# Tuning a minibinder against a Streptomyces DUF1330 protein

The target is a DUF1330 domain-containing protein from Streptomyces, possibly just one domain of it.

Target sequence: MMRTSGLVPTPEQAAGLLAGEGSGEIVMVNLLKFSDRPEEYGRYEELVRERLADVGAELRWVGLVEHLVVGDPALDGWDAVALVAYPSKEAFTKMVTSGQYQEAAGYRDRGLAATVLLCCTGREGAR

The starting design is a helical minibinder of 82 residues: RRRRLGSSSEDEFYERIRERRARRRAAEGITAEEEAEYYRRRRQSRGSWQAQLRYAILQALEQGLLTLEEVDRAGLLDFIRQ

Predicted complex (target, then binder):
Amino acid sequence: MMRTSGLVPTPEQAAGLLAGEGSGEIVMVNLLKFSDRPEEYGRYEELVRERLADVGAELRWVGLVEHLVVGDPALDGWDAVALVAYPSKEAFTKMVTSGQYQEAAGYRDRGLAATVLLCCTGREGAR
Amino acid sequence: RRRRLGSSSEDEFYERIRERRARRRAAEGITAEEEAEYYRRRRQSRGSWQAQLRYAILQALEQGLLTLEEVDRAGLLDFIRQ
Repeated sequence: MMRTSGLVPTPEQAAGLLAGEGSGEIVMVNLLKFSDRPEEYGRYEELVRERLADVGAELRWVGLVEHLVVGDPALDGWDAVALVAYPSKEAFTKMVTSGQYQEAAGYRDRGLAATVLLCCTGREGAR
Repeated sequence: RRRRLGSSSEDEFYERIRERRARRRAAEGITAEEEAEYYRRRRQSRGSWQAQLRYAILQALEQGLLTLEEVDRAGLLDFIRQ
């Protein structure tokens, strides 16, 4: 029931992101499933563009999920994938805790049915 | 699939999303009205995104999953005190 608020981190997930030392570049991999108002997410994308630039982040790629080719059928149902690079975990947390992000977050929340956000680091020698 | 220039590419992207959502709804036997009611009720649950994040961090601290030093290192001490 309260898992429908899975648009924000749990305590364990917040700890996983924030614990330990800082980082170099990360890529946030977003899996997105849209609500009945996908255009609200479109508005979020417009508003967040400046917020990404403010912290040196870059939207690297966005794509529509066409098919689940391999995997548990229960994992089917994702609509889109977005890859966003941040110069560090701190850049990400600075963005999402800024006052200017709060309005954009409302649009994101109304546009999504569900999301997964994976904090990734690249292999040595990549970018 | 293939991108076009400008906002028309974004319009096409979201149009395809709406089409996919409509097919999913139909396959599950859910009317547009039933779906809208579900999301309307869900949106009435509250707490801004940042308030929920702050709560999650405070809970992680209380549960011993995160230390105050780690929060400080992340630059978030002022954020959690709001």

Binder helix 1 lies across target F34, P38 and the V62–L64 strand, while helix 2 meets S35, D36 and A113. Helices 3 to 5 cover a largely nonpolar surface that includes target V8, P11, L18, V96 and T97. Every effect described here comes from scoring the interface of a computed structure, and nothing has been measured. Each trial modifies the best design so far and is compared with it.

## 1. Y39->H

Binder Y39, in helix 2, rests against target S35, D36 and A113. With histidine there, predicted binding is unchanged, and tyrosine stays. The smaller ring reaches the same residues, which suggests the tyrosine hydroxyl is dispensable.

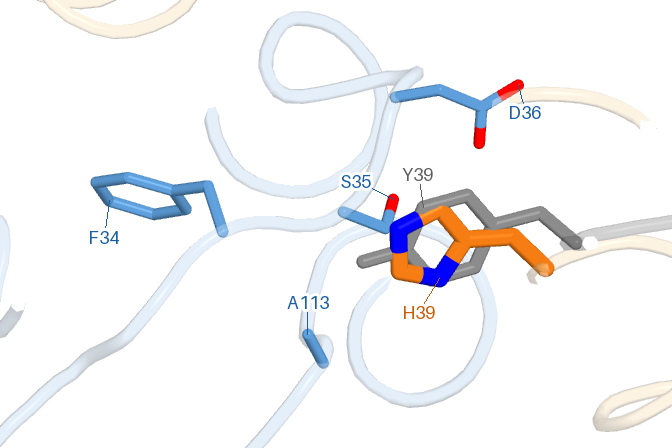
Y39->H near target S35, D36 and A113, with the old side chain gray, the new one orange and the target blue. In every panel, a dashed line is a polar contact in that particular model; the discussion ignores those that don't recur across predictions.

## 2. W49->Y

In helix 3, binder W49 sits among target V8, V96, Y101 and A105 and hydrogen-bonds to the L7 backbone. The modelled interface improves, so Y49 is carried forward. Tyrosine keeps the nonpolar contacts but loses the hydrogen bond. A smaller ring may fit more comfortably, though the contacts alone do not explain the gain.

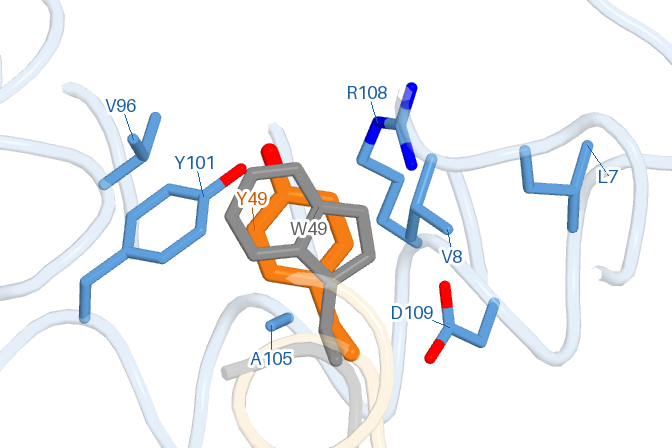
W49->Y among target L7, V8, V96, Y101 and A105.

## 3. E10->R

Binder E10, in helix 1, lies near the like charges of target E45 and E46. Reversing its charge is predicted to stabilize the complex, and R10 is kept. Arginine forms salt bridges with both glutamates and hydrogen-bonds to the target's G42 backbone. Turning repulsion into attraction is the likely benefit.

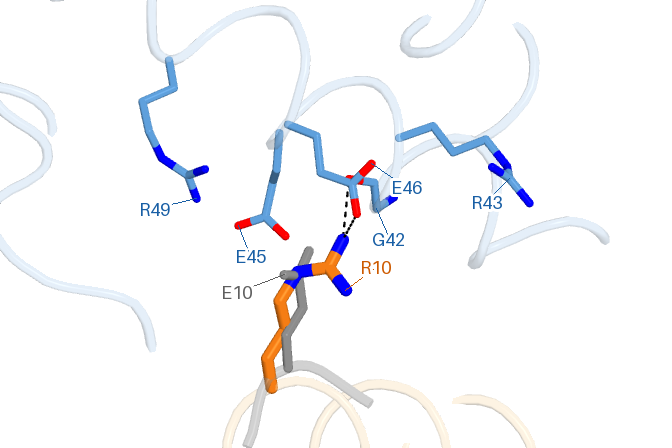
E10->R beside target G42, E45, E46 and R49.

## 4. R20->I + Y39->K

Binder R20 touches target L64, hydrogen-bonds to the V65 and E66 backbone, and pairs with E66's charge. Binder Y39 covers target S35, D36 and A113. Predicted binding is sharply reduced, and the pair is dropped. I20 retains only L64, while K39 trades the ring's packing for a salt bridge to D36. Either loss could be responsible.

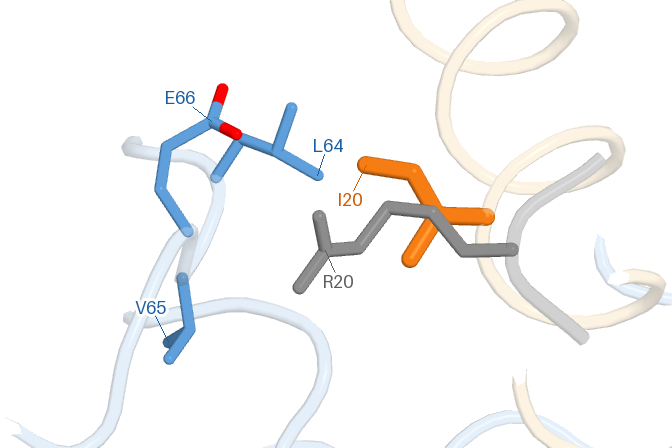
R20->I next to target L64, V65 and E66.

## 5. I17->N + R24->K

In helix 1, binder I17 leans on target F34 and P38, and binder R24 makes a salt bridge with target D79. This variant is inferior by the score and is set aside. N17 loses P38, and K24 loses the bridge, only grazing target G77. A polar amide may suit the hydrophobic patch poorly, and lysine may fall short of D79.

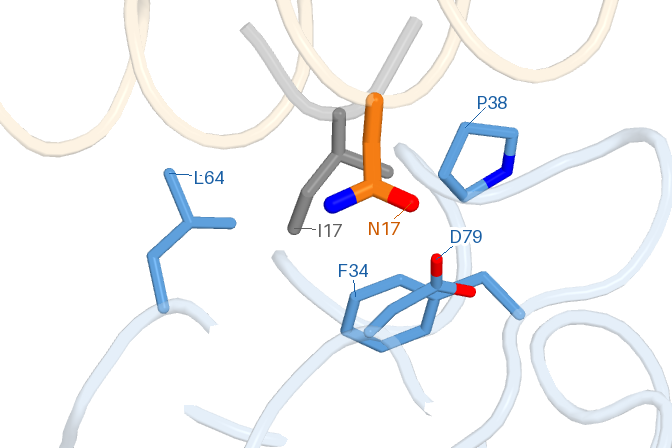
I17->N with target F34, P38, L64 and D79.

## 6. R10->Y + F13->L

Binder R10 pairs with target E45 and E46, while binder F13 lies over target V62, G63 and L64. The modelled interface deteriorates badly, so both original residues stay. Y10 touches V62 and makes no salt bridges, and L13 reaches only L64. Lost charge pairing and thinner coverage of the strand may both contribute.

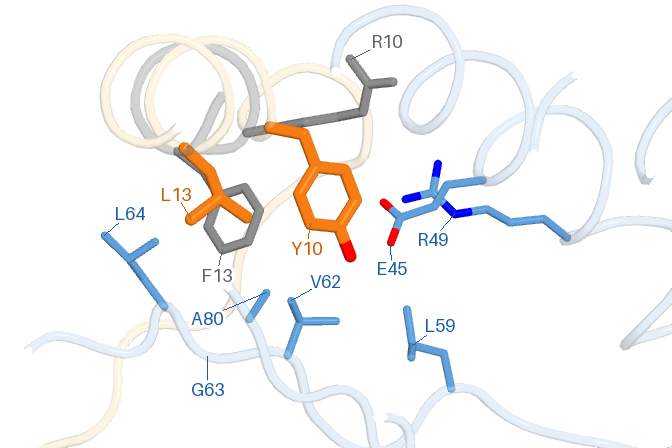
R10->Y + F13->L near target E45, V62, G63 and L64.

## 7. E35->D + A74->F

Binder E35 contacts target D36, and binder A74, in helix 4, just brushes target L18 and T93. The pair is predicted to be helpful, and both substitutions are adopted. F74 nestles against target L18, K89, E90 and T93, while the shorter D35 withdraws from D36. Filling empty space and easing repulsion are both plausible causes, and this trial cannot separate them.

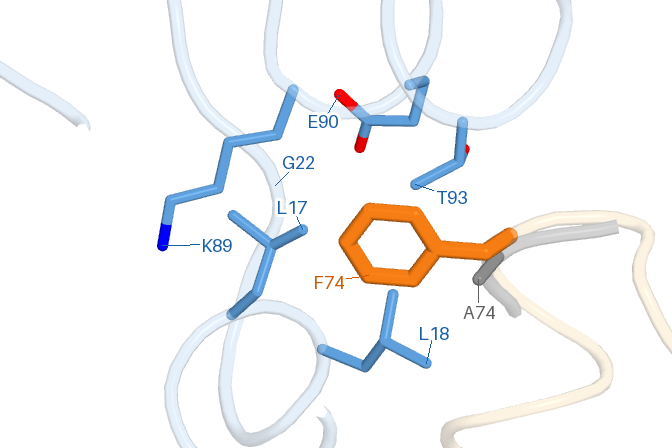
A74->F amid target L18, K89, E90 and T93.

## 8. Y39->H

This substitution returns in the updated design, where binder Y39 still meets target S35, D36 and A113. It is predicted to be harmless but no help, so Y39 remains. Histidine holds S35 and D36 and now misses A113, apparently at little cost.

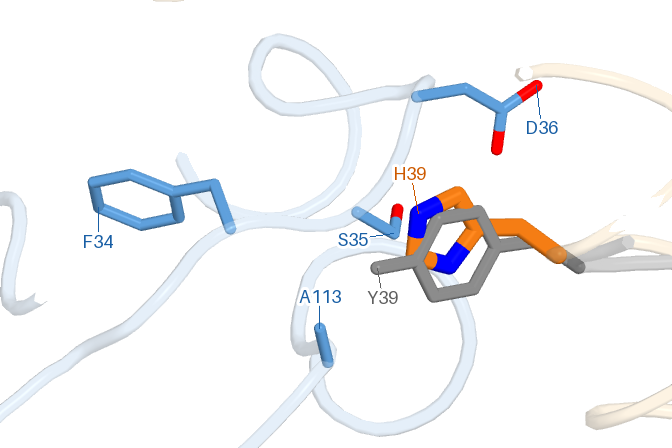
Y39->H beside target F34, S35, D36 and A113.

## 9. E70->H

Binder E70, in helix 4, touches target A19 and hydrogen-bonds to the G20 backbone. The score shows no real difference, and glutamate stays. H70 keeps the A19 contact without the hydrogen bond, implying that the bond contributes little.

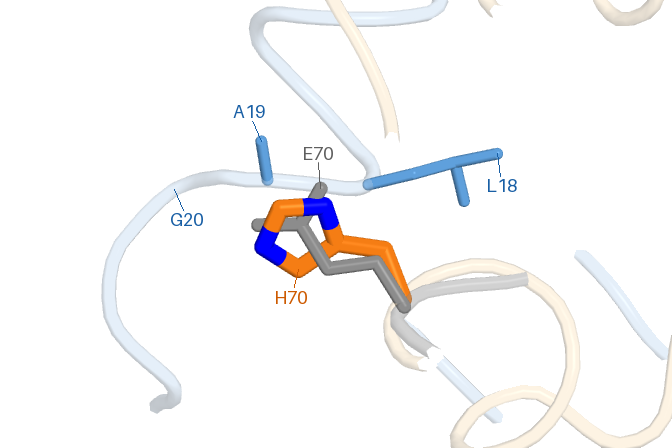
E70->H by target L18, A19 and G20.

## 10. R21->F + Y49->M

Binder R21, in helix 1, hydrogen-bonds to the backbone of target F34 and S35. Binder Y49 contacts target V8, V96, Y101, A105 and now R108. Together the substitutions are predicted to be harmful, and neither is kept. F21 lies against S35 and D36 but cannot donate those hydrogen bonds. M49 loses R108 yet keeps the other contacts, so position 21 is the likelier, though unproven, cause.

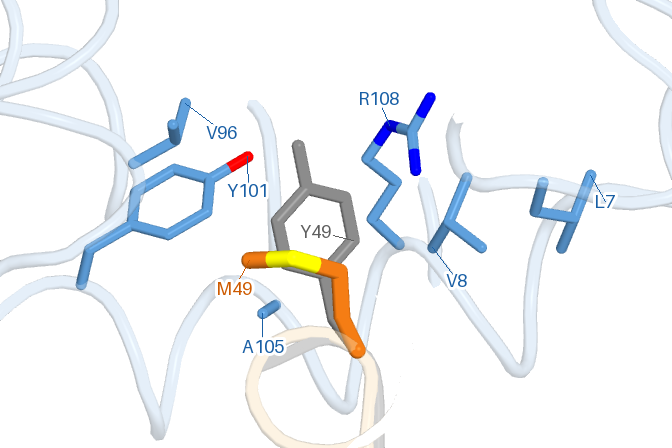
Y49->M among target V8, V96, Y101, A105 and R108.

## 11. G47->P + E70->H

Binder G47, in the loop before helix 3, has no lasting contact with the target, while binder E70 meets target A19 and G20. Predicted binding is improved, and both substitutions go forward. P47 touches target M2, and H70 again keeps only A19. Since E70->H alone was neutral in this same design, proline probably supplies the gain, through its new contact or by stiffening the loop.

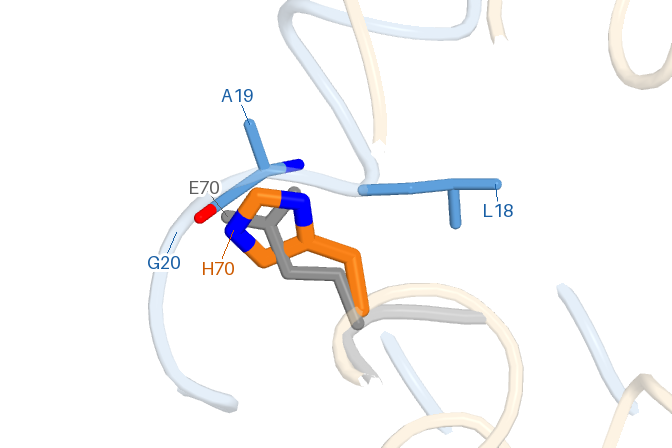
E70->H with target L18, A19 and G20.

## 12. L53->F + Q59->K

Along helix 3, binder L53 rests on target P9 and binder Q59 on target P11. The modelled interface is about as good as before, so the pair is not taken up. F53 extends to target V96 and T97, and K59 still meets P11. Extra contacts need not pay off, although the two effects could also cancel.

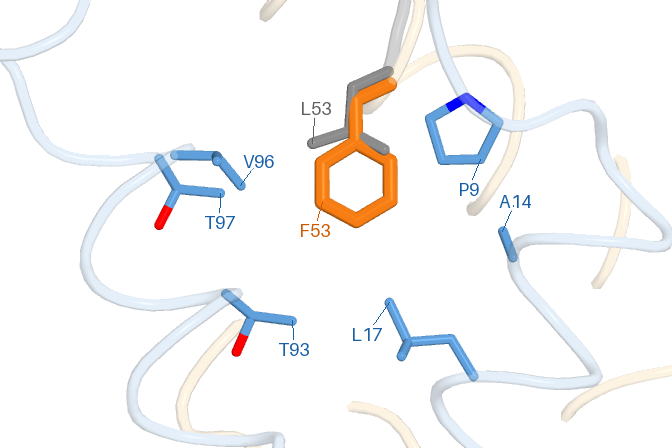
L53->F near target P9, V96 and T97.

## 13. L65->V

Binder L65, in the loop after helix 3, touches target E12. Shortening it leaves predicted binding unchanged, and leucine is retained. V65 contacts target A15 instead, so one modest contact seems to replace another.

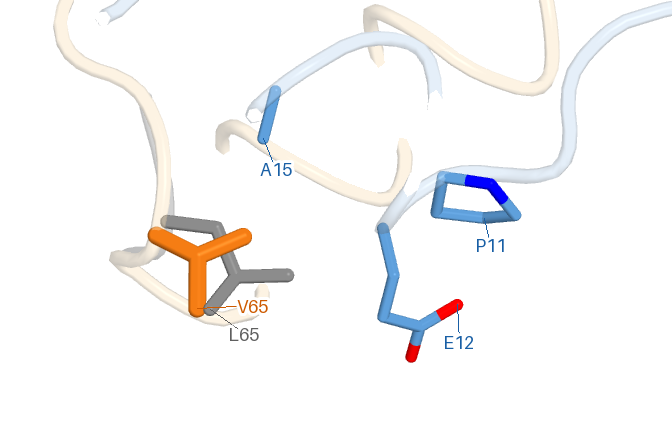
L65->V beside target P11, E12 and A15.

## 14. F13->Y + F79->A

Binder F13 covers target V62, G63, L64 and now A80, and binder F79, in helix 5, lies against target T97. The combination is predicted to destabilize the complex greatly and is discarded. Y13 stays on the strand but loses A80, while A79 makes no persistent contact. The cost could come from a hydroxyl in a nonpolar site, the missing ring at 79, or both.

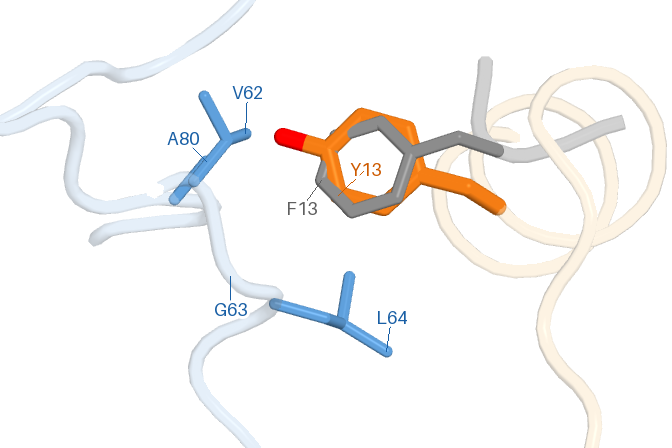
F13->Y over target V62, G63, L64 and A80.

## 15. R21->H + Y39->R

Binder R21 bonds to the backbone of target F34 and S35, and binder Y39 lies against target S35, D36 and A113. The result is far inferior by the score, and neither substitution is kept. H21 keeps the S35 bond and adds one to target D79, but loses the F34 bond. R39 misses A113, and binder R43 loses its hydrogen bonds to target S35 and R110. The pair seems to disturb a shared polar network.

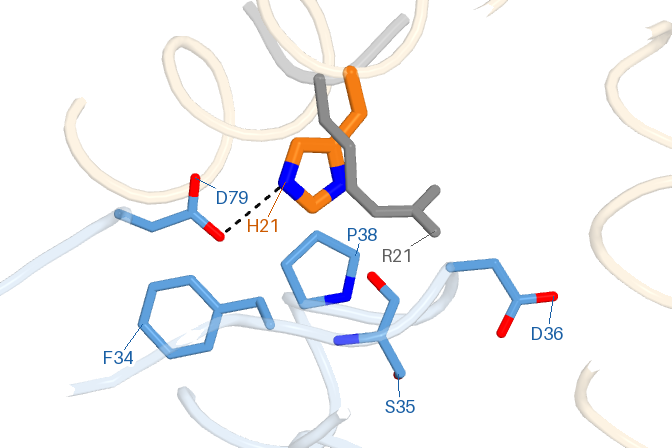
R21->H near target F34, S35, D36 and D79.

## 16. R21->L + A60->W

Binder R21 holds the backbone of target F34 and S35, while binder A60, in helix 3, sits against target P11. Predicted binding is greatly reduced, so the best design so far stands. L21 touches only target P38, giving up the hydrogen bonds. W60 spreads over target T10, P11 and A14, and may crowd them. Every replacement of R21 has lost backbone bonding, though none was tested alone.

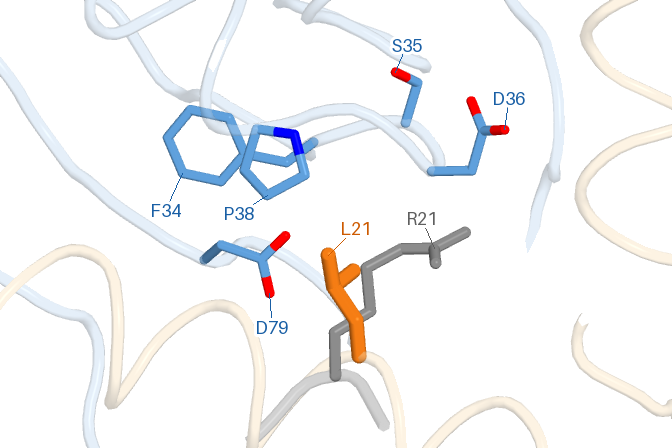
R21->L with target F34, S35, P38 and D79.

## 17. F13->I

Binder F13 spans target V62, G63, L64 and A80. With isoleucine, the modelled interface deteriorates, and phenylalanine stays. I13 reaches only L64, as leucine did in trial 6, and neighboring binder Y14 loses target F34 and Y41. A flat ring probably covers this strand better than a branched chain can.

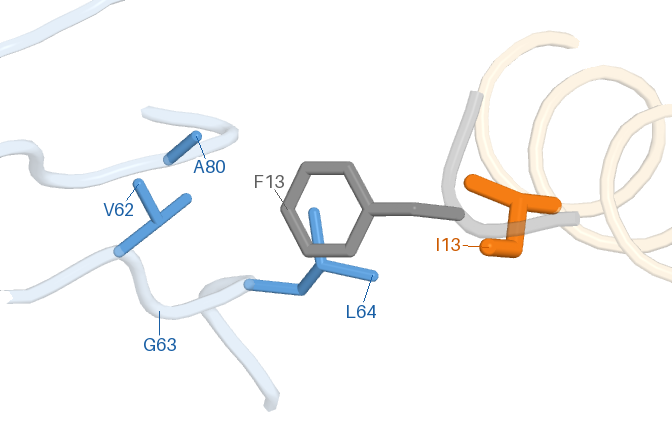
F13->I over target V62, G63, L64 and A80.

## What this target wants

The best design overall comes from trial 11 and carries E10->R + E35->D + G47->P + W49->Y + E70->H + A74->F. Its interface is confidently predicted and far superior to the starting one by the score.

Final sequence: RRRRLGSSSRDEFYERIRERRARRRAAEGITAEEDAEYYRRRRQSRPSYQAQLRYAILQALEQGLLTLEHVDRFGLLDFIRQ

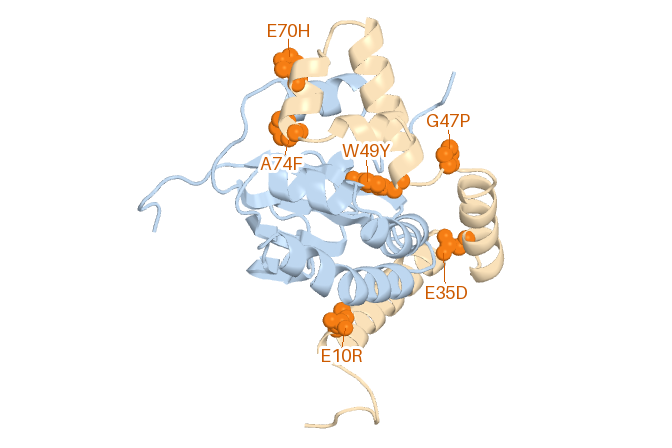
The whole final complex, with the target pale blue, the binder pale orange and side chains that differ from the start as orange spheres.

The predictions most directly favor arginine at binder position 10 facing target E45 and E46, phenylalanine at 13 over the V62–L64 strand, and tyrosine rather than tryptophan at 49, between target V8 and Y101. Proline at 47 also appears to help.

Paired substitutions give less certain support to a large ring at binder position 74 against target L18 and T93, a shorter acid at 35, and hydrophobic I17 and F79. They also favor keeping binder R20, R21 and R24, which engage target backbone and acidic groups. Binder position 39 tolerates tyrosine or histidine, and positions 53, 59, 65 and 70 accept the alternatives tried.

The predictions argue against an acid at position 10 and a branched aliphatic chain at 13. More tentatively, they discourage long basic residues at 39, tryptophan at 60, and trading arginine's backbone hydrogen bonds for nonpolar contact.